The target is a putative quinol monooxygenase from Nocardia.

Target sequence: MAIQLTAILDIIPGRTADFESALTALARDAATEPGVLDYGFWRDPSRPGRYLLRELYVDQSAVDTHMALPAVAAFVADLPGWLADDTHADLESTAALTRIPLSRSVMVSSLDGGRHA

Starting binder sequence: PRRRRPLTPAARALLRAALPRVRRAARRLRRARRSGGEGGEEEVRAAERELRKNVKVFDLLVLIFNPPP

Co-folded model of the target and the binder:
Amino acid sequence: MAIQLTAILDIIPGRTADFESALTALARDAATEPGVLDYGFWRDPSRPGRYLLRELYVDQSAVDTHMALPAVAAFVADLPGWLADDTHADLESTAALTRIPLSRSVMVSSLDGGRHA
Amino acid sequence: PRRRRPLTPAARALLRAALPRVRRAARRLRRARRSGGEGGEEEVRAAERELRKNVKVFDLLVLIFNPPP
């Protein structure tokens, strides 16, 4: 069963470059892990220093494998010093997902036999 | 309610590493409260923030490894 982790974190303005650099490196590591289906982060343009992190795993074993990386331990160790004083940091974990691809209409076209249209 | 799976070595390692950071922040807060004075008030507030942030990170780790049903 796929697992989604979604976090909203507020980062001290002077620490956002370090935070983003660490997450960029983690995302590169994650791209090499077959159990990681998606991994990224986004800035909130209306709230400076607020980030959305989203990670999608094939199962809990994939989560555990990713969390075993030394880079994750380093990120976790640094994170308290990066969090803003008034952070409303939240983490959500979802174990039941339905994914709807943006290319759903392509699947309908495939039923008509037109895979090269 | 013991429906949670056993912690993996990775989970135990992360939580074990995070706990001393929480303890260190708590010790900082206790020292700050003993000092008093105006500079002591600022140090108390800083120590409280550090403790809250470390507790938050610890709690996030617990959720990652033992998500609610």

All structures and outcomes here are a model's predictions, unverified by experiment.

Problem. Binder A10 and R21, in the first helix, touch target A68 and A77 respectively. Is A10G/R21Y likely to reinforce the interaction?

Solution. No, it is predicted to undermine it, so the start remains the running best. G10 only grazes target A68, Y21 still meets A77, and binder R5 loses its salt bridge to target D64. Glycine may loosen the helix, though neither mutation is tested alone.

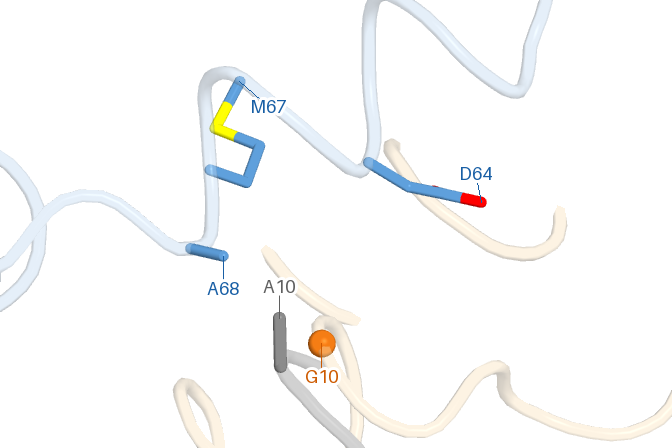
A10G, with the old side chain gray, the new orange, and target D64, M67 and A68 blue. Here and below, any dashes link polar atoms that lie close in one sampled model; the description keeps to bonds found in a majority of the models.

Problem. Binder L60, in the second helix, rests on target L91. With L60M, which direction would binding move?

Solution. Upward, in the model, and L60M is carried forward. M60 reaches target L9 and A89 as well as L91, so its longer, flexible side chain probably fills this hydrophobic patch better.

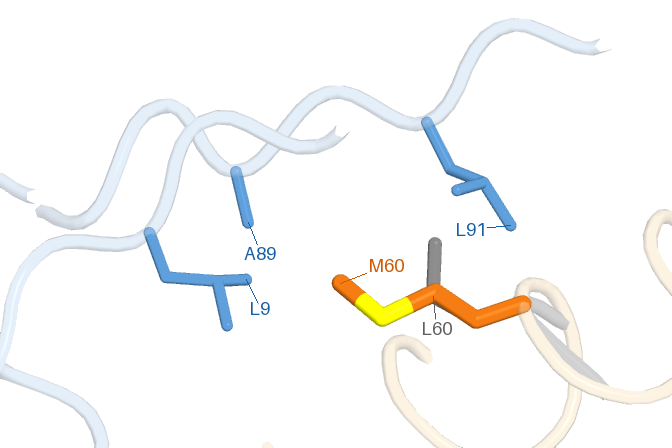
L60M with target L9, A89 and L91.

Problem. The binder's terminal P69 has no steady target contact. Suppose P69N were present. Would the binder be poorer?

Solution. No, it is predicted to be about as good, and proline stays. N69 makes no lasting contact either, which may explain the indifference.

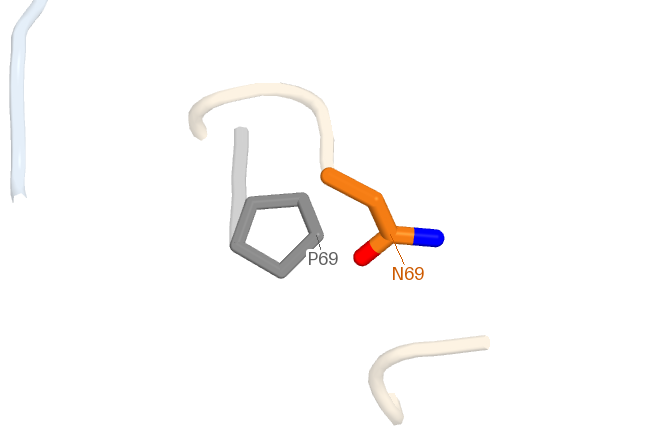
P69N, with no target residue near enough to draw.

Problem. Binder L61, in the second helix, lies against target V76. Is L61M likely to reinforce the interaction?

Solution. No, the modelled interaction weakens, and leucine stays. M61 still touches V76, so contacts alone do not explain the loss; leucine's shape may simply fit better.

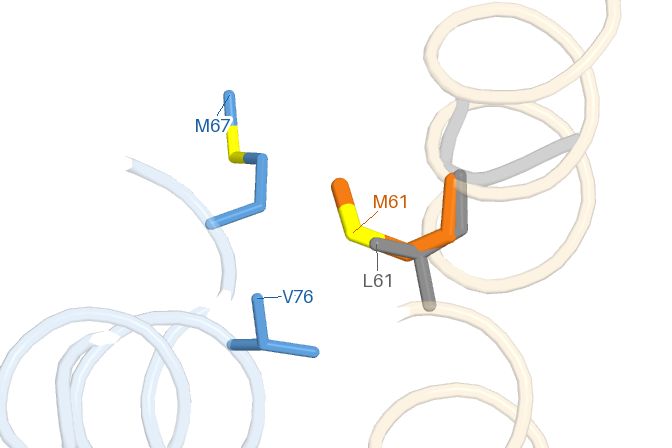
L61M with target M67 and V76.

Problem. Binder M60 touches target L9, A89 and L91. If the running best acquires M60K, where would binding move?

Solution. Sharply downward, by prediction, so methionine stays. The model can no longer place the binder reliably. Burying lysine's charge among nonpolar side chains is the likely cost.

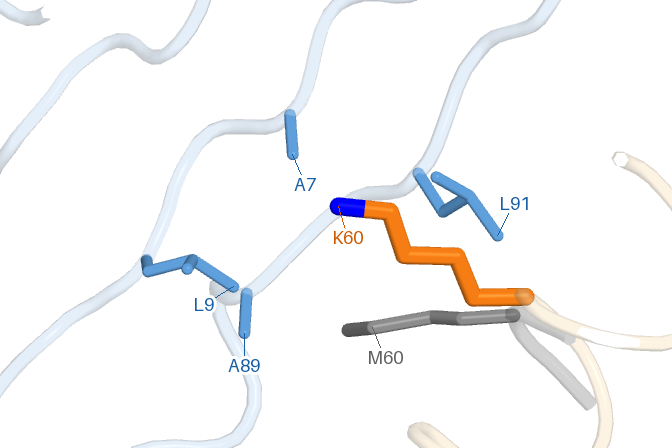
M60K with target A7, L9, A89 and L91.

Problem. In the binder's second helix, N54 touches target P80, while I64 touches target L5, M67 and L91 and makes a backbone hydrogen bond to Q60. Would N54L/I64L make a poorer binder?

Solution. Yes, a poorer one is predicted, and the pair is dropped. Both positions keep their partners. Binder R21 gains a hydrogen bond to target A77's backbone, and binder L14 loses target M67. These shifts implicate neither mutation clearly.

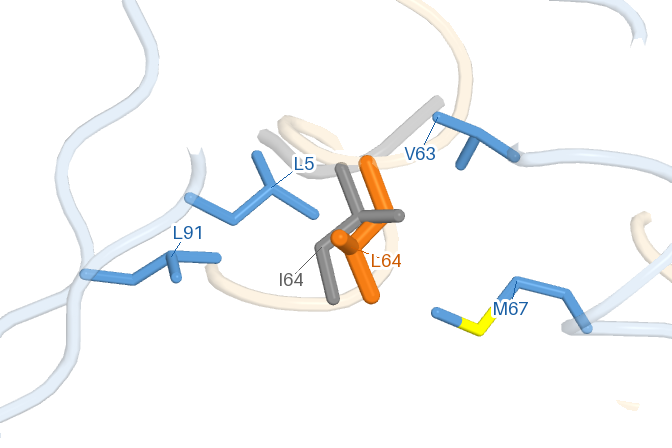
I64L with target L5, V63, M67 and L91.

Problem. Binder V57, in the second helix, sits against target L79 and P80. Is V57W likely to reinforce the interaction?

Solution. No, it is predicted to undermine it severely, so valine stays. W57 adds contact with target V76 and a hydrogen bond to its backbone. However, binder L14 and R21 change partners, and binder R49 loses its salt bridge to target D85. The bulky ring probably displaces the surrounding interface.

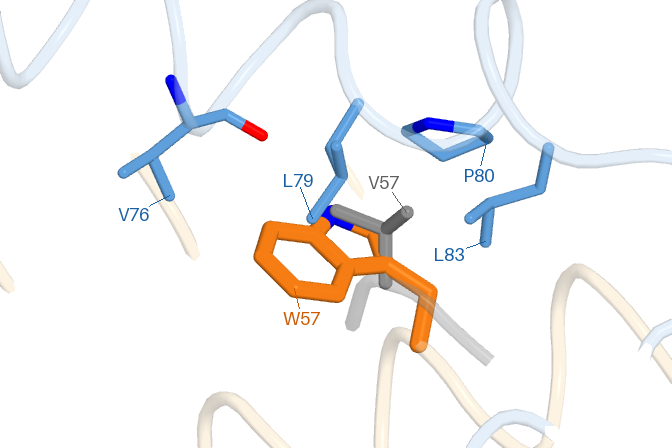
V57W with target V76, L79, P80 and L83.

Problem. Binder L14, in the first helix, touches target M67 and A73. Which way would L14K move binding?

Solution. Downward, the model suggests, and leucine stays. K14 touches target A68 instead, while binder T8 and A10 lose their contacts. A charged side chain probably suits this nonpolar patch poorly.

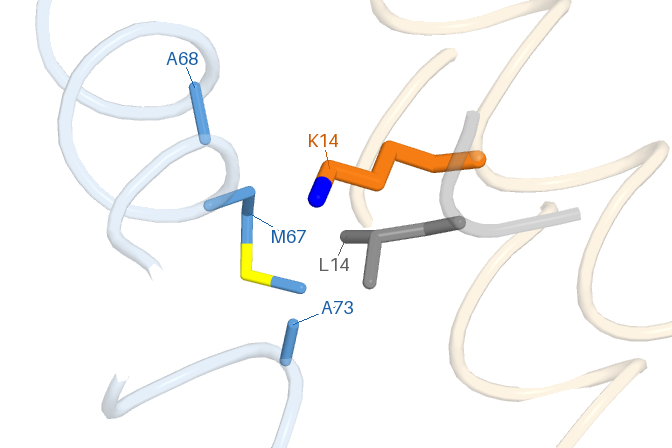
L14K with target M67, A68 and A73.

Problem. Binder R49 and K53, in the second helix, form salt bridges with target D85. K53 also touches target P80 and L83, hydrogen bonding to the latter's backbone. Suppose R49E/K53I were present. Would the binder be poorer?

Solution. Yes, far poorer in the model, and neither mutation is kept. I53 retains P80 and L83 but loses the hydrogen bond, both salt bridges vanish, and E49 puts negative charge beside D85. Trading attraction for repulsion probably hurts, though each mutation's share is unknown.

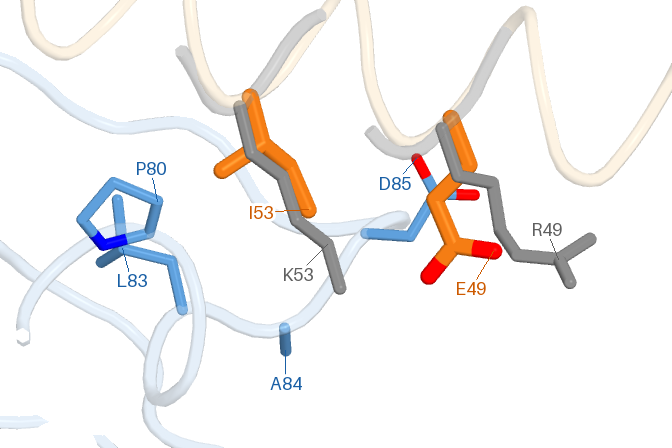
R49E/K53I with target P80, L83, A84 and D85.

Problem. Binder N66, in the loop after the second helix, has no steady target contact. Is N66Q likely to reinforce the interaction?

Solution. Yes, the predicted interaction strengthens, and N66Q joins the running best. Q66 also lacks a steady partner, so contacts do not explain the gain.

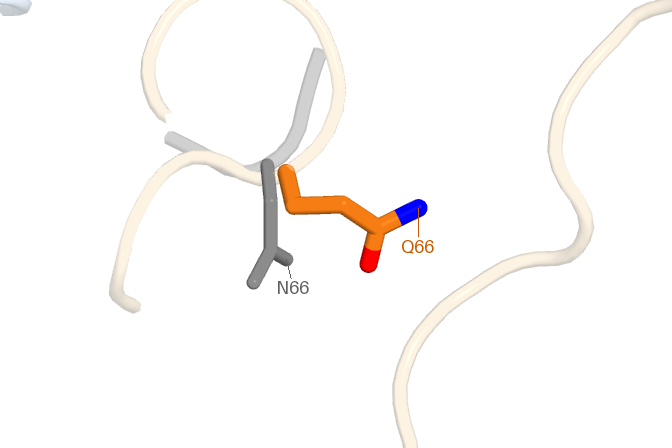
N66Q, with no target residue near enough to draw.

Problem. Binder L61 leans on target V76. If the running best acquires L61S, where would binding move?

Solution. Steeply downward, as modelled, so leucine stays. S61 holds no steady contact, and the binder shifts, rearranging contacts near its N-terminus. Small, polar serine probably removes a hydrophobic anchor.

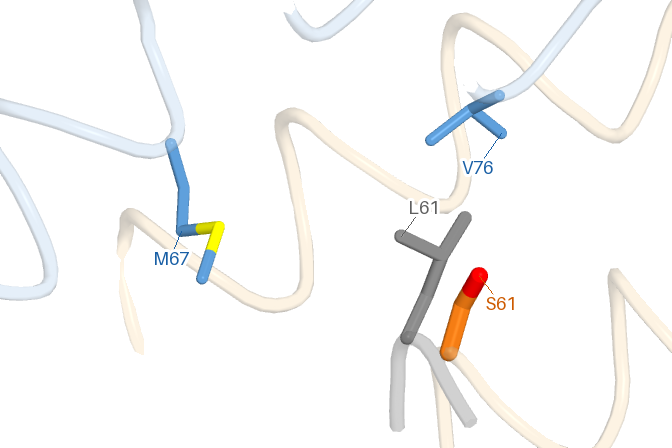
L61S with target M67 and V76.

Problem. Binder L14 touches target M67 and A73, and binder I64 meets target L5, Q60, M67 and L91. Would L14A/I64L make a poorer binder?

Solution. Yes, the prediction is poorer, and the pair is dropped. L64 keeps the same partners, whereas A14 has none. Alanine may be too short, but I64L could also contribute.

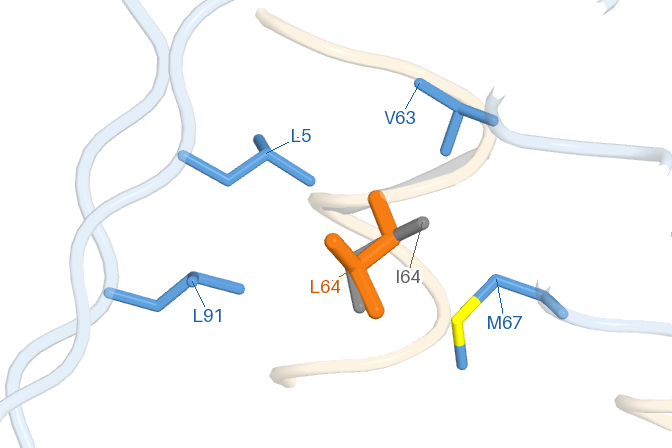
I64L with target L5, V63, M67 and L91.

Problem. Binder P20, in the first helix, has no steady target contact; binder L63, in the second, touches target L91 and S93. Is P20E/L63I likely to reinforce the interaction?

Solution. Yes, reinforcement is predicted, and both are carried forward. E20 has no steady partner and I63 keeps only L91, so contacts do not explain it. Removing proline may steady the helix, but this step isolates neither mutation.

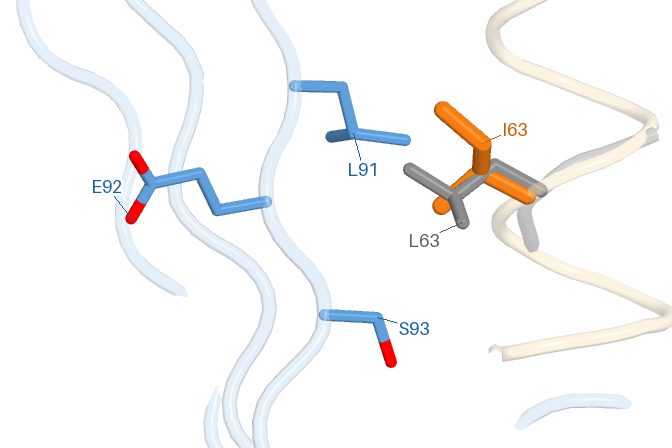
L63I with target L91, E92 and S93.

Problem. Binder L14 rests on target M67 and A73. Which direction would binding move with L14F?

Solution. Downward, by prediction, so leucine stays. F14 keeps both partners and adds target V72 and V76. More contacts need not mean a better fit, and the rigid ring may be too bulky here.

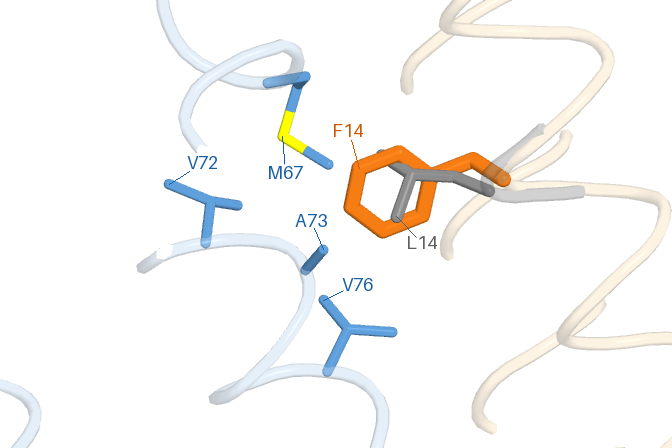
L14F with target M67, V72, A73 and V76.

Problem. Binder K53 engages target P80, L83 and D85, and binder F65, ending the second helix, touches target M67. Suppose K53L/F65R were present. Would the binder be poorer?

Solution. Yes, the model finds it poorer, and neither is kept. L53 retains P80 and L83 without lysine's polar bonds, and R65 only brushes target Q60 and D64. Binder R52 replaces R49 in bridging to target D85. Either the lost polar bonds or the lost aromatic packing could be responsible.

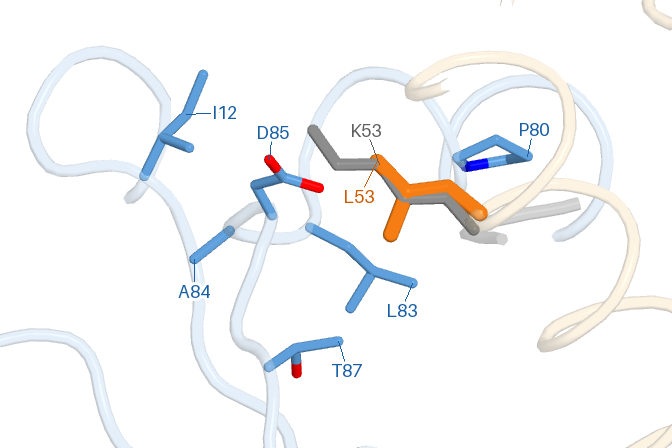
K53L with nearby target residues including P80, L83 and D85.

Problem. Binder K53 meets target P80, L83 and D85, and binder L61 meets target V76. Is K53F/L61I likely to reinforce the interaction?

Solution. No, the predicted interaction is greatly undermined, and the pair is dropped. No dependable bound arrangement emerges. Phenylalanine cannot form lysine's salt bridge, and isoleucine branches differently from leucine; either may matter.

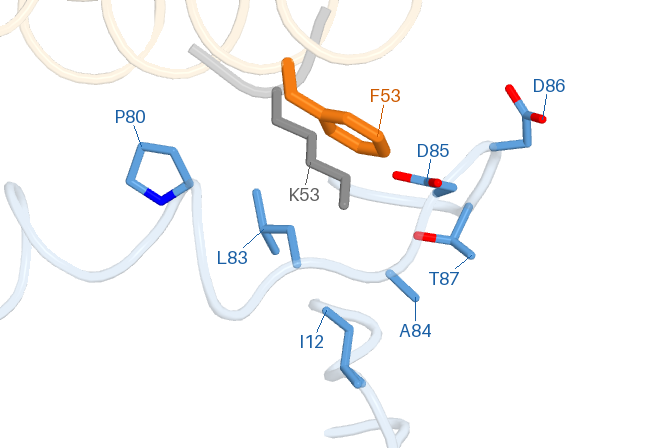
K53F with nearby target residues including P80, L83 and D85.

Problem. Binder I64 touches target L5, M67 and L91, with a backbone hydrogen bond to Q60. Where would I64V move binding?

Solution. Probably nowhere; predicted binding stays flat, and isoleucine remains. V64 loses L91, and binder L14 loses target M67. Valine's remaining contacts and the preserved hydrogen bond apparently suffice.

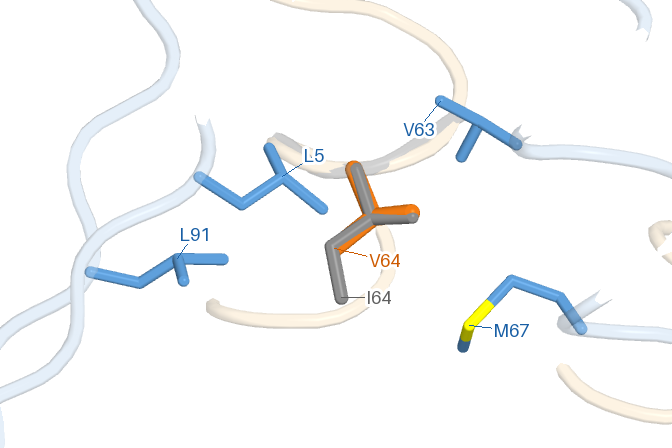
I64V with target L5, V63, M67 and L91.

The overall best carries P20E/L60M/L63I/N66Q. It is predicted to bind far better than the start, with a confidently modelled interface.

Final binder sequence: PRRRRPLTPAARALLRAALERVRRAARRLRRARRSGGEGGEEEVRAAERELRKNVKVFDMLVIIFQPPP

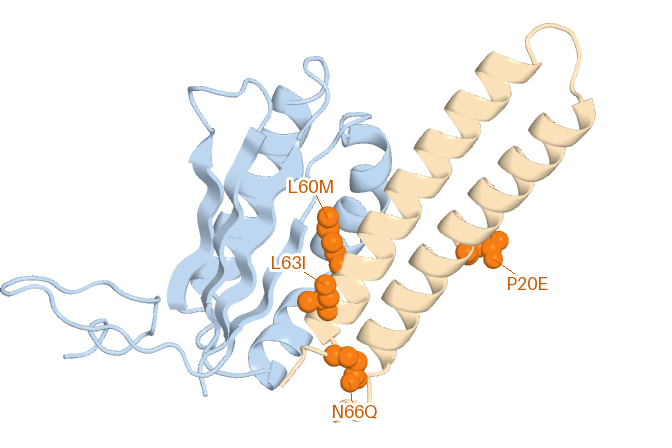
The final complex, with the target pale blue, the binder pale orange, and side chains differing from the start as orange spheres.

The predictions favor a closely fitted hydrophobic face on the binder: methionine at 60 against target L9, A89 and L91, leucine at 61 against target V76, compact valine at 57 against target L79 and P80, and leucine at 14 against target M67 and A73. Binder position 64 accepts isoleucine or valine against target L5 and M67. They also favor keeping the binder's positive R49 and K53 beside target D85, and its F65 on target M67, although that evidence comes from paired mutations. Binder Q66 and the E20/I63 pair are favored for reasons the contacts leave open. The changes to avoid are lysine at binder 14 or 60, bulky rings at 14 or 57, serine or methionine at 61, and probably negative charge facing target D85.